# Edits to a minibinder against a Helicobacter methyltransferase

The target was methylated-DNA--protein-cysteine methyltransferase from an unclassified Helicobacter.

Target sequence: MYDAYMKAPKELGKAYLHICCSDTGVKSVFFCDSKIINENPNDIALCCIDQLQNYFKGLQRSFDLPLDLKGSNFQKKVWEHLCEIKFGETKSYKEIALQLGGSNYSRAVGTANSKNPISIIIPCHRVIANDGKLSGYAGGAEIKKWLLEHEKNVLLNHHQNKHS

Starting binder, the first template: GKAEEARRLHAAFVATDPERGPEERDALYNEVRALLAEVRAAGGPDTPAGQREREEVNRLFVESLRAVYEQLKKEEAEEEREHQ

A model of the two together, with the target as the first chain:
């Protein structure tokens, strides 16, 4: 296992992101407050750090990283559909459930969304309830809100730069 | 092509002393990053030559990333000392 930490944006109330990779892909990205594991990043972890830094700077809106996902077939299908949600866009749990075969899957989609092992790169923050509630995100509602606002602000700033 | 440009930039990056030329080294790093972004955005053909070019640019970029990562960790350690 290959571990690294990077600083999280100050506004998020978490000090770091913990990145864990295998020889074949990114296994997890989680927000945390302390560095408890010794850092020994492999090449994939270094690329992951670079792309996440660019995401926070507004310079990168999608990720090109191999993933090493562990989970049920249903969880993986949910996470794959999450990855289709573009930067700055959102979908409801019901919309994802319909893509998986019916709206009766909405609660199960929410559970799989909350169990996303790879924060930001699998964009579970882009799934919201129809009533606008920001539940079902592993890092909590405040982080989800910040990520959604970050993406909005990047797109707004990009439009302004294009027109000047 | 792009692999030849990446090799030139990487050679200049390796030759630059991070203590004597940190701004020049950072500029070279950003040129390699931009080149990798171009190669990735182009998608490239699924030919063996196109694949080799992407792999070469990526390998050189990752070597630069490790150097930048180690510099960042050094700066974090200095920042922590200043707060103690």
């Amino acid at each position: 296992m290959y571990d690294a930490y990077m600083k999280a944006p100050k506004e998020l109330g978490k000090a770091y992101l913990h990145i864990c990779c295998s020889d074949t892909g990114v296994k997890s990205v989680f927000f945390c407050d302390s560095k408890i594991i010794n850092e020994n990043p492999n090449d994939i972890a270094l690329c992951c750090i670079d792309q996440l830094q660019n995401y926070f700077k507004g310079l990168q809106r999608s990720f090109d990283l191999p993933l090493d996902l562990k989970g049920s077939n249903f969880q993986k299908k949910v996470w794959e559909h999450l990855c289709e949600i573009k930067f700055g866009e959102t979908k409801s749990y019901k919309e994802i459930a319909l893509q998986l075969g019916g709206s009766n899957y909405s609660r199960a989609v929410g559970t799989a969304n909350s169990k996303n092992p790879i924060s930001i790169i699998i964009p579970c923050h882009r799934v919201i309830a129809n009533d606008g509630k920001l539940s079902g995100y592993a890092g909590g509602a405040e982080i989800k809100k910040w990520l959604l606002e970050h993406e909005k602000n990047v797109l707004l700033n990009h439009h302004q730069n294009k027109h000047s | 092509g792009k692999a030849e440009e990446a090799r030139r930039l990487h050679a200049a990056f390796v030759a630059t002393d991070p203590e004597r030329g940190p701004e020049e080294r950072d500029a070279l790093y950003n040129e390699v990053r931009a080149l990798l972004a171009e190669v990735r955005a182009a998608g490239g053909p699924d030919t063996p030559a196109g694949q080799r070019e992407r792999e070469e640019v990526n390998r050189l970029f990752v070597e630069s990333l490790r150097a930048v990562y180690e510099q960042l960790k050094k700066e974090e350690a200095e920042e922590e000392r200043e707060h103690q």

All structures and binding effects described here were predicted by computation, and none was measured in an experiment.

Mutant 1. Changing binder leucine 65 to tryptophan and lysine 73 to leucine was predicted to be highly deleterious. In the template, Leu65 on helix 3 lay against target Leu46, Cys47 and Asp50, while Lys73 formed a salt bridge with target Glu39 and a hydrogen bond to the backbone of target Tyr5. The mutant could not be placed reliably. Crowding by tryptophan, loss of the lysine's polar contacts, or both may have been responsible.

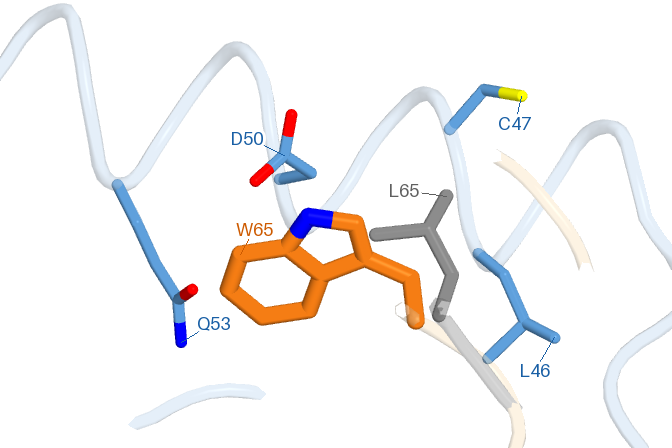
Leucine 65 to tryptophan, with the old side chain gray, the new one orange, and target Leu46, Cys47, Asp50 and Gln53 blue. Dashes in these pictures mark polar contacts in a single prediction; a bond that most other predictions lack is treated as absent in the text.

Mutant 2. With leucine 65 to tyrosine and leucine 72 to tyrosine, the modelled interaction became much weaker. Binder Leu72 had only grazed target Gln53, whereas Leu65 sat directly against a target helix. Again no dependable binding geometry emerged, suggesting that position 65 lacked room for an aromatic ring, although neither mutant isolated that edit.

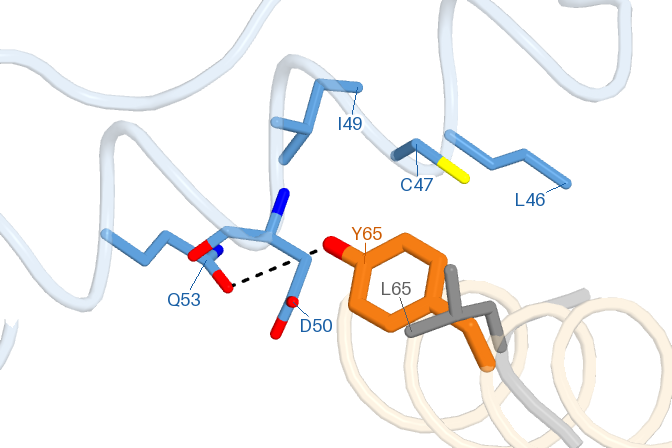
Leucine 65 to tyrosine, beside target Leu46, Cys47, Ile49, Asp50 and Gln53.

Mutant 3. The edit tyrosine 29 to lysine was predicted to boost binding greatly, and this mutant became the template. Tyr29, on binder helix 2, had hydrogen-bonded to target Asp50, which the lysine only just reached. So faint a contact did not explain the gain, though a positive charge near this carboxylate may have provided longer-range attraction.

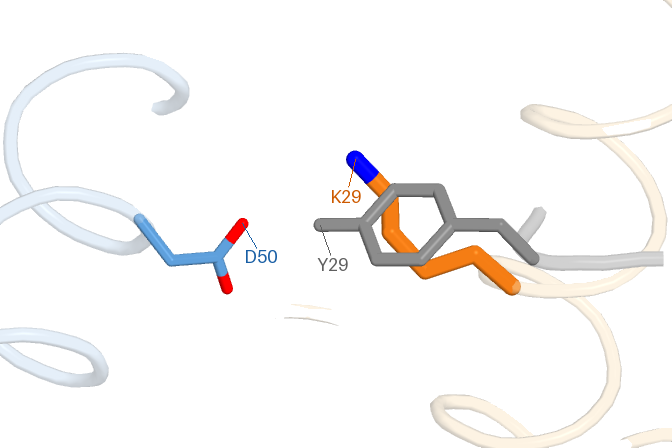
Tyrosine 29 to lysine, beside target Asp50.

Mutant 4. Together, tyrosine 69 to leucine and glutamate 76 to aspartate were predicted to be very harmful. Binder Tyr69 had rested on target Pro41 and Leu46 and hydrogen-bonded to Glu39, while binder Glu76 had paired with target Lys35. The mutant's position on the target was uncertain. Leucine lacks the ring and hydroxyl, and aspartate has a shorter reach, so either edit could have contributed.

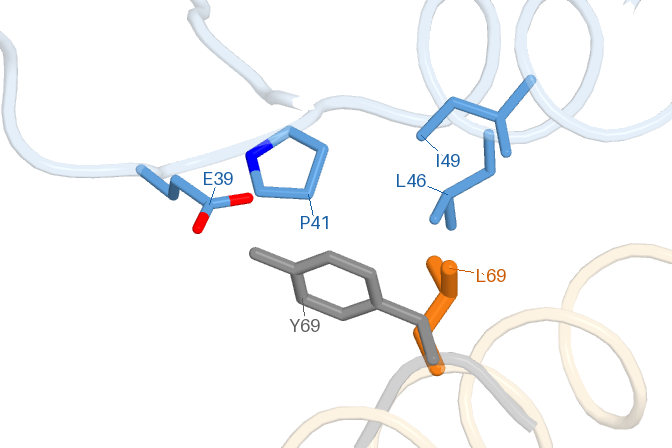
Tyrosine 69 to leucine, with the mutant superimposed on the template's pose, near target Glu39, Pro41, Leu46 and Ile49.

Mutant 5. Changing arginine 33 to leucine was predicted to diminish binding. The arginine's salt bridge to target Asp50 disappeared, and leucine found no lasting partner. A hydrogen bond gained between binder Lys73 and the target Tyr5 backbone did not compensate. Helix 2 appeared to benefit from positive charge facing this acidic surface.

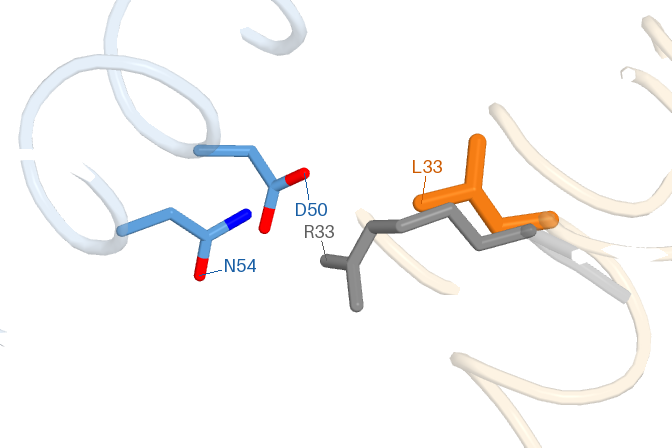
Arginine 33 to leucine, beside target Asp50 and Asn54.

Mutant 6. Alanine 37 to leucine with phenylalanine 61 to histidine made the modelled interaction stronger, and both edits were kept. Leu37 brushed target Asp64, where alanine had made no stable contact, and His61 touched target Asp50 as lightly as phenylalanine had. Binder Asp26 gained a salt bridge to target Lys57, while binder Arg33 lost its bridge to Asp50. These mixed changes did not establish which edit helped.

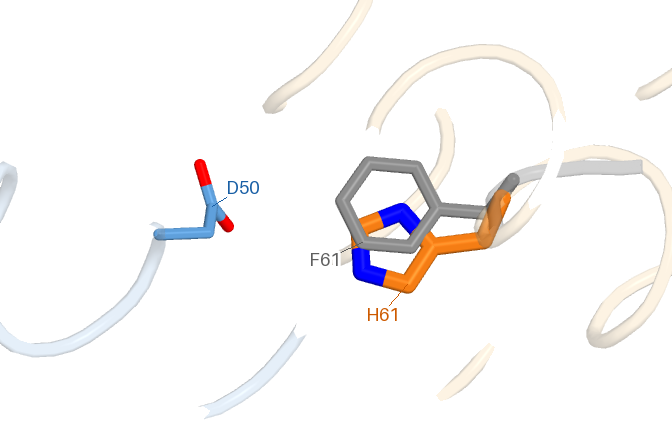
Phenylalanine 61 to histidine, beside target Asp50.

Mutant 7. The edit lysine 29 to glutamate was predicted to diminish binding sharply. In the current template, Lys29 lay against target Asp50 and formed a salt bridge with it. Glutamate put two negative charges side by side, and the bridge from binder Asp26 to target Lys57 also vanished. Together with mutant 3, this pointed to a preference for positive charge at position 29.

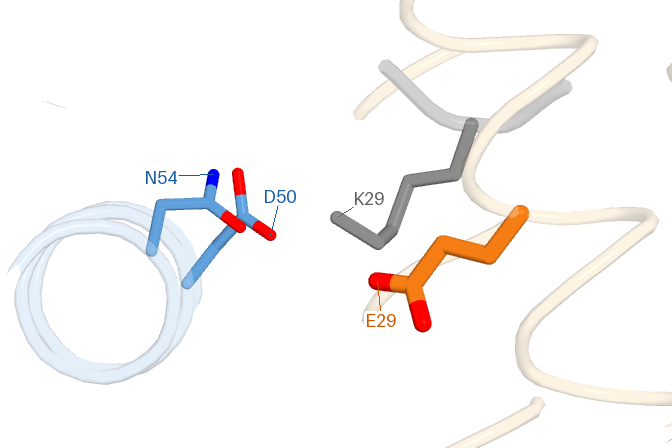
Lysine 29 to glutamate, beside target Asp50 and Asn54.

Mutant 8. Combining leucine 72 to arginine with glutamate 80 to tyrosine was predicted to be deleterious. Arg72 exchanged a glancing contact with target Gln53 for a salt bridge to Glu39 and a hydrogen bond to the Tyr5 backbone, but approached the target's positive Lys35. Tyr80 lost the glutamate's faint contact with that lysine, and binder Tyr69 shifted its packing from target Ile49 to Glu39. Repulsion or disturbed packing may have outweighed the new bonds.

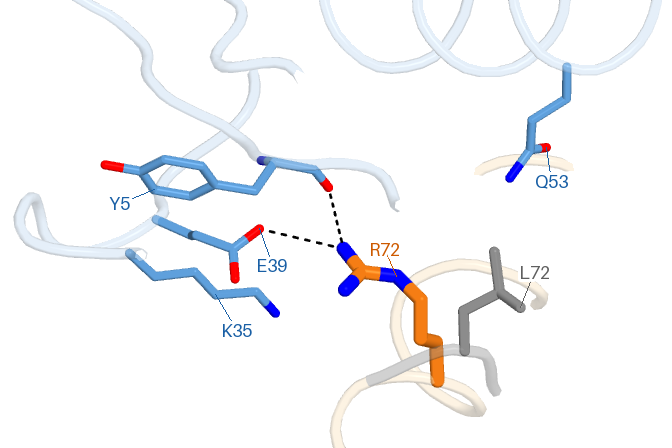
Leucine 72 to arginine, among target Tyr5, Lys35, Glu39 and Gln53.

Mutant 9. Alanine 42 to proline and leucine 65 to alanine were jointly predicted to be beneficial, and both entered the template. Binder position 42, in a loop, made no persistent target contact before or after, while Ala65 still met target Leu46, Cys47 and Asp50. Binder Asp26, Lys29 and Arg33 gained contacts with target Leu59, Asn54 and Gln60, respectively, although binder Arg40 lost its bridge to target Asp64 and binder Arg66 its bond to the target Pro41 backbone. The smaller side chain may have let the helices settle closer, or proline may have stiffened the loop.

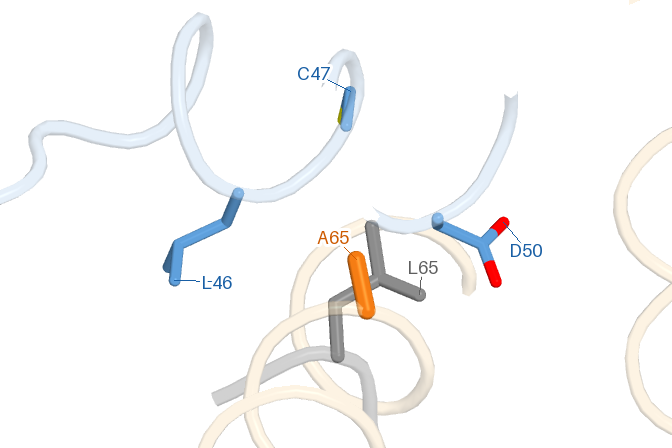
Leucine 65 to alanine, beside target Leu46, Cys47 and Asp50.

Mutant 10. On changing tyrosine 69 to alanine, the modelled interaction grew far weaker. Alanine retained neither the hydrogen bond to target Glu39 nor the packing against Pro41, Leu46 and Ile49. The binder shifted, and its Lys73 lost contacts with target Tyr5, Lys35 and Glu39. This single edit suggested that Tyr69 anchored helix 3, its ring covering a nonpolar patch and its hydroxyl reaching the polar rim.

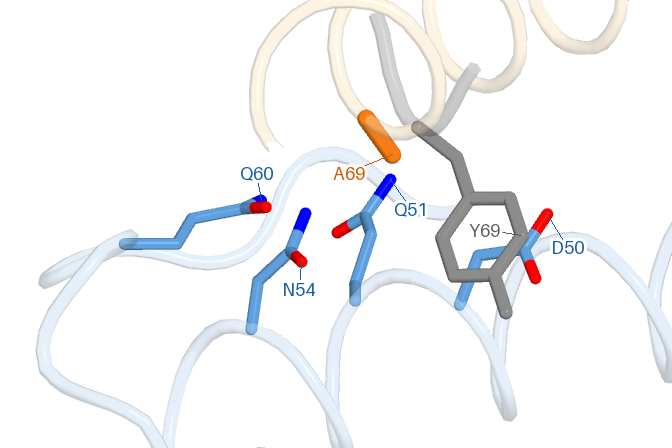
Tyrosine 69 to alanine, with the template superimposed on the mutant's pose, and target Asp50, Gln51, Asn54 and Gln60 drawn.

Mutant 11. Histidine 61 to phenylalanine with valine 62 to isoleucine was predicted to be neutral, leaving the template unchanged. Phe61 pressed more fully against target Cys47 and Asp50 than histidine had, and Ile62 kept valine's contact with target Asp43. However, the helix 2 contacts gained in mutant 9 were lost, perhaps cancelling any benefit from the added packing.

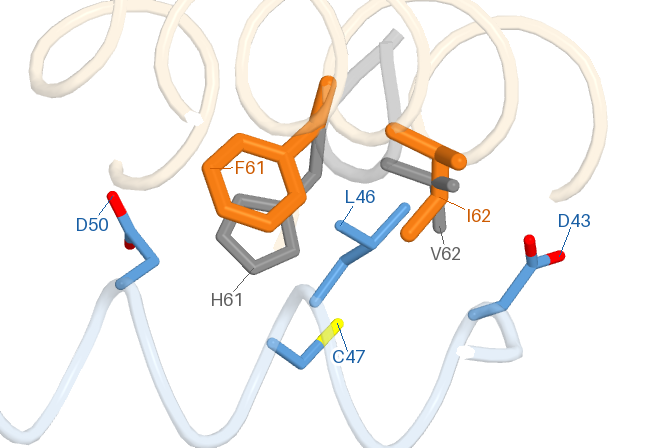
Valine 62 to isoleucine and histidine 61 to phenylalanine, beside target Asp43, Leu46, Cys47 and Asp50.

Mutant 12. The edits histidine 61 to valine and alanine 65 to tryptophan were predicted to be severely harmful. His61 had only skimmed target Cys47 and Asp50, whereas Ala65 had fitted against the target helix. No trustworthy complex was obtained, as with the earlier aromatic residues at position 65. Crowding there was the likeliest explanation, though an effect of Val61 could not be excluded.

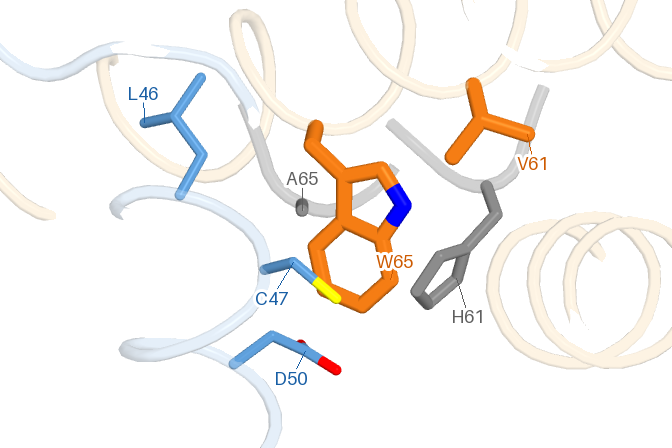
Alanine 65 to tryptophan and histidine 61 to valine, beside target Leu46, Cys47 and Asp50.

Mutant 13. Changing glutamate 79 to glutamine was predicted to be harmless, but the edit was not carried forward. A salt bridge with target Lys7 became a hydrogen bond. Near the end of helix 3, a neutral polar partner apparently served about as well as a charged one.

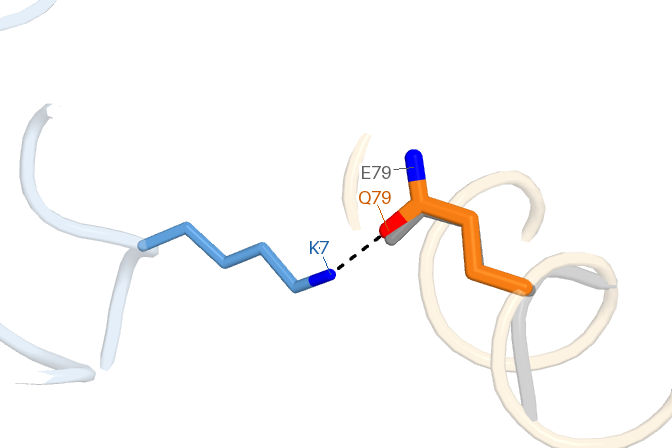
Glutamate 79 to glutamine, beside target Lys7.

Mutant 14. Aspartate 26 to asparagine with alanine 65 to glycine left the modelled interaction much weaker. Asn26 hydrogen-bonded to target Asn54 but gave up the bridge to Lys57 and the contact with Leu59. Gly65 kept only a slight touch on target Leu46. Binder Lys29, Arg33 and Leu72 also lost contacts with target Asn54, Gln60 and Gln53, respectively. The missing charge, the lost methyl group and glycine's tendency to destabilize helices were all plausible causes.

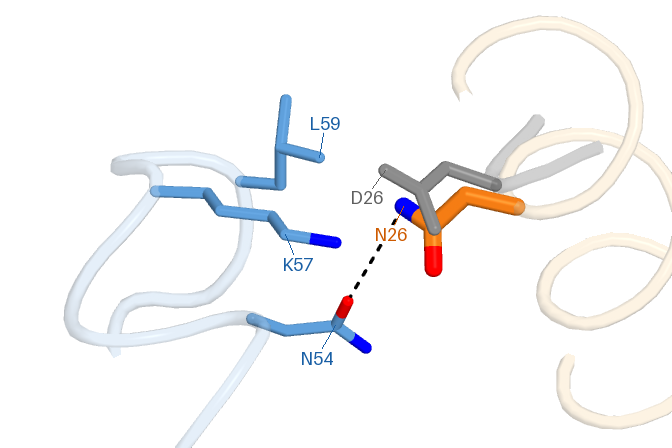
Aspartate 26 to asparagine, beside target Asn54, Lys57 and Leu59.

Mutant 15. The edit alanine 65 to serine was predicted to be neutral, and the template kept alanine. Serine preserved the packing against target Leu46, Cys47 and Asp50 and added a hydrogen bond to Asp50. The cost of removing water from the hydroxyl may have offset that bond.

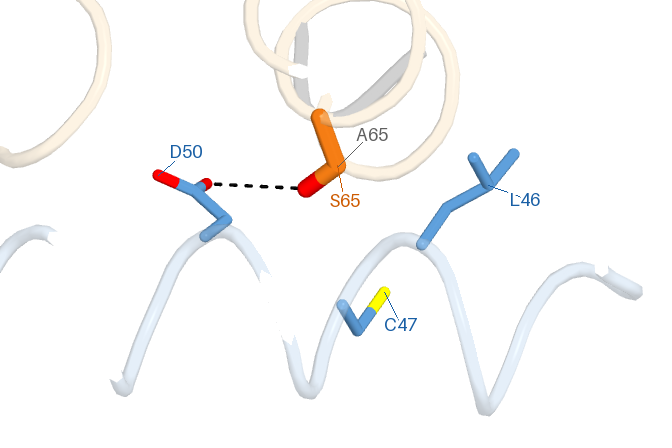
Alanine 65 to serine, beside target Leu46, Cys47 and Asp50.

The best design overall was mutant 9, which had a confidently modelled interface and was predicted to bind far better than the start. It carried tyrosine 29 to lysine, alanine 37 to leucine, alanine 42 to proline, phenylalanine 61 to histidine and leucine 65 to alanine.

Final sequence: GKAEEARRLHAAFVATDPERGPEERDALKNEVRALLLEVRAPGGPDTPAGQREREEVNRLHVESARAVYEQLKKEEAEEEREHQ

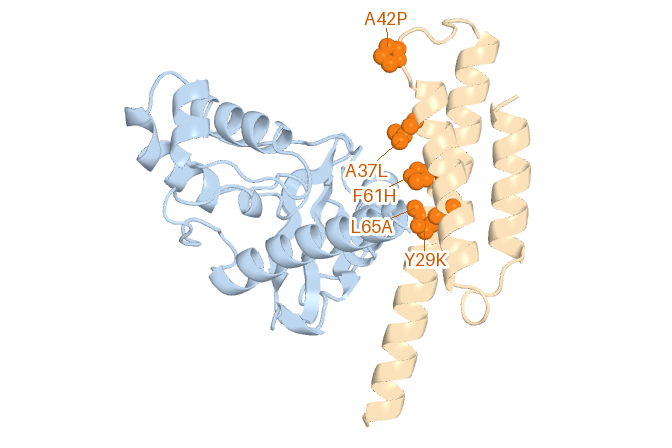
The final complex, with the target pale blue, the binder pale orange, and side chains that differ from the start as orange spheres.

On binder helix 3, the predictions favored tyrosine at 69, covering target Pro41, Leu46 and Ile49 while bonding to Glu39, and a small residue at 65, alanine or serine, against target Leu46, Cys47 and Asp50. Around these, binder Arg66, Lys73, Glu76 and Glu79 paired with target Asp43, Glu39, Lys35 and Lys7, respectively, although the charge at 79 was dispensable. On helix 2, they favored lysine at 29 and arginine at 33, near target Asp50 and Asp64, and possibly aspartate at 26 opposite target Lys57. They disfavored negative charge at 29, leucine at 33 and loss of the ring at 69. On the less direct evidence of paired edits, aromatic residues and glycine at 65 were also best avoided.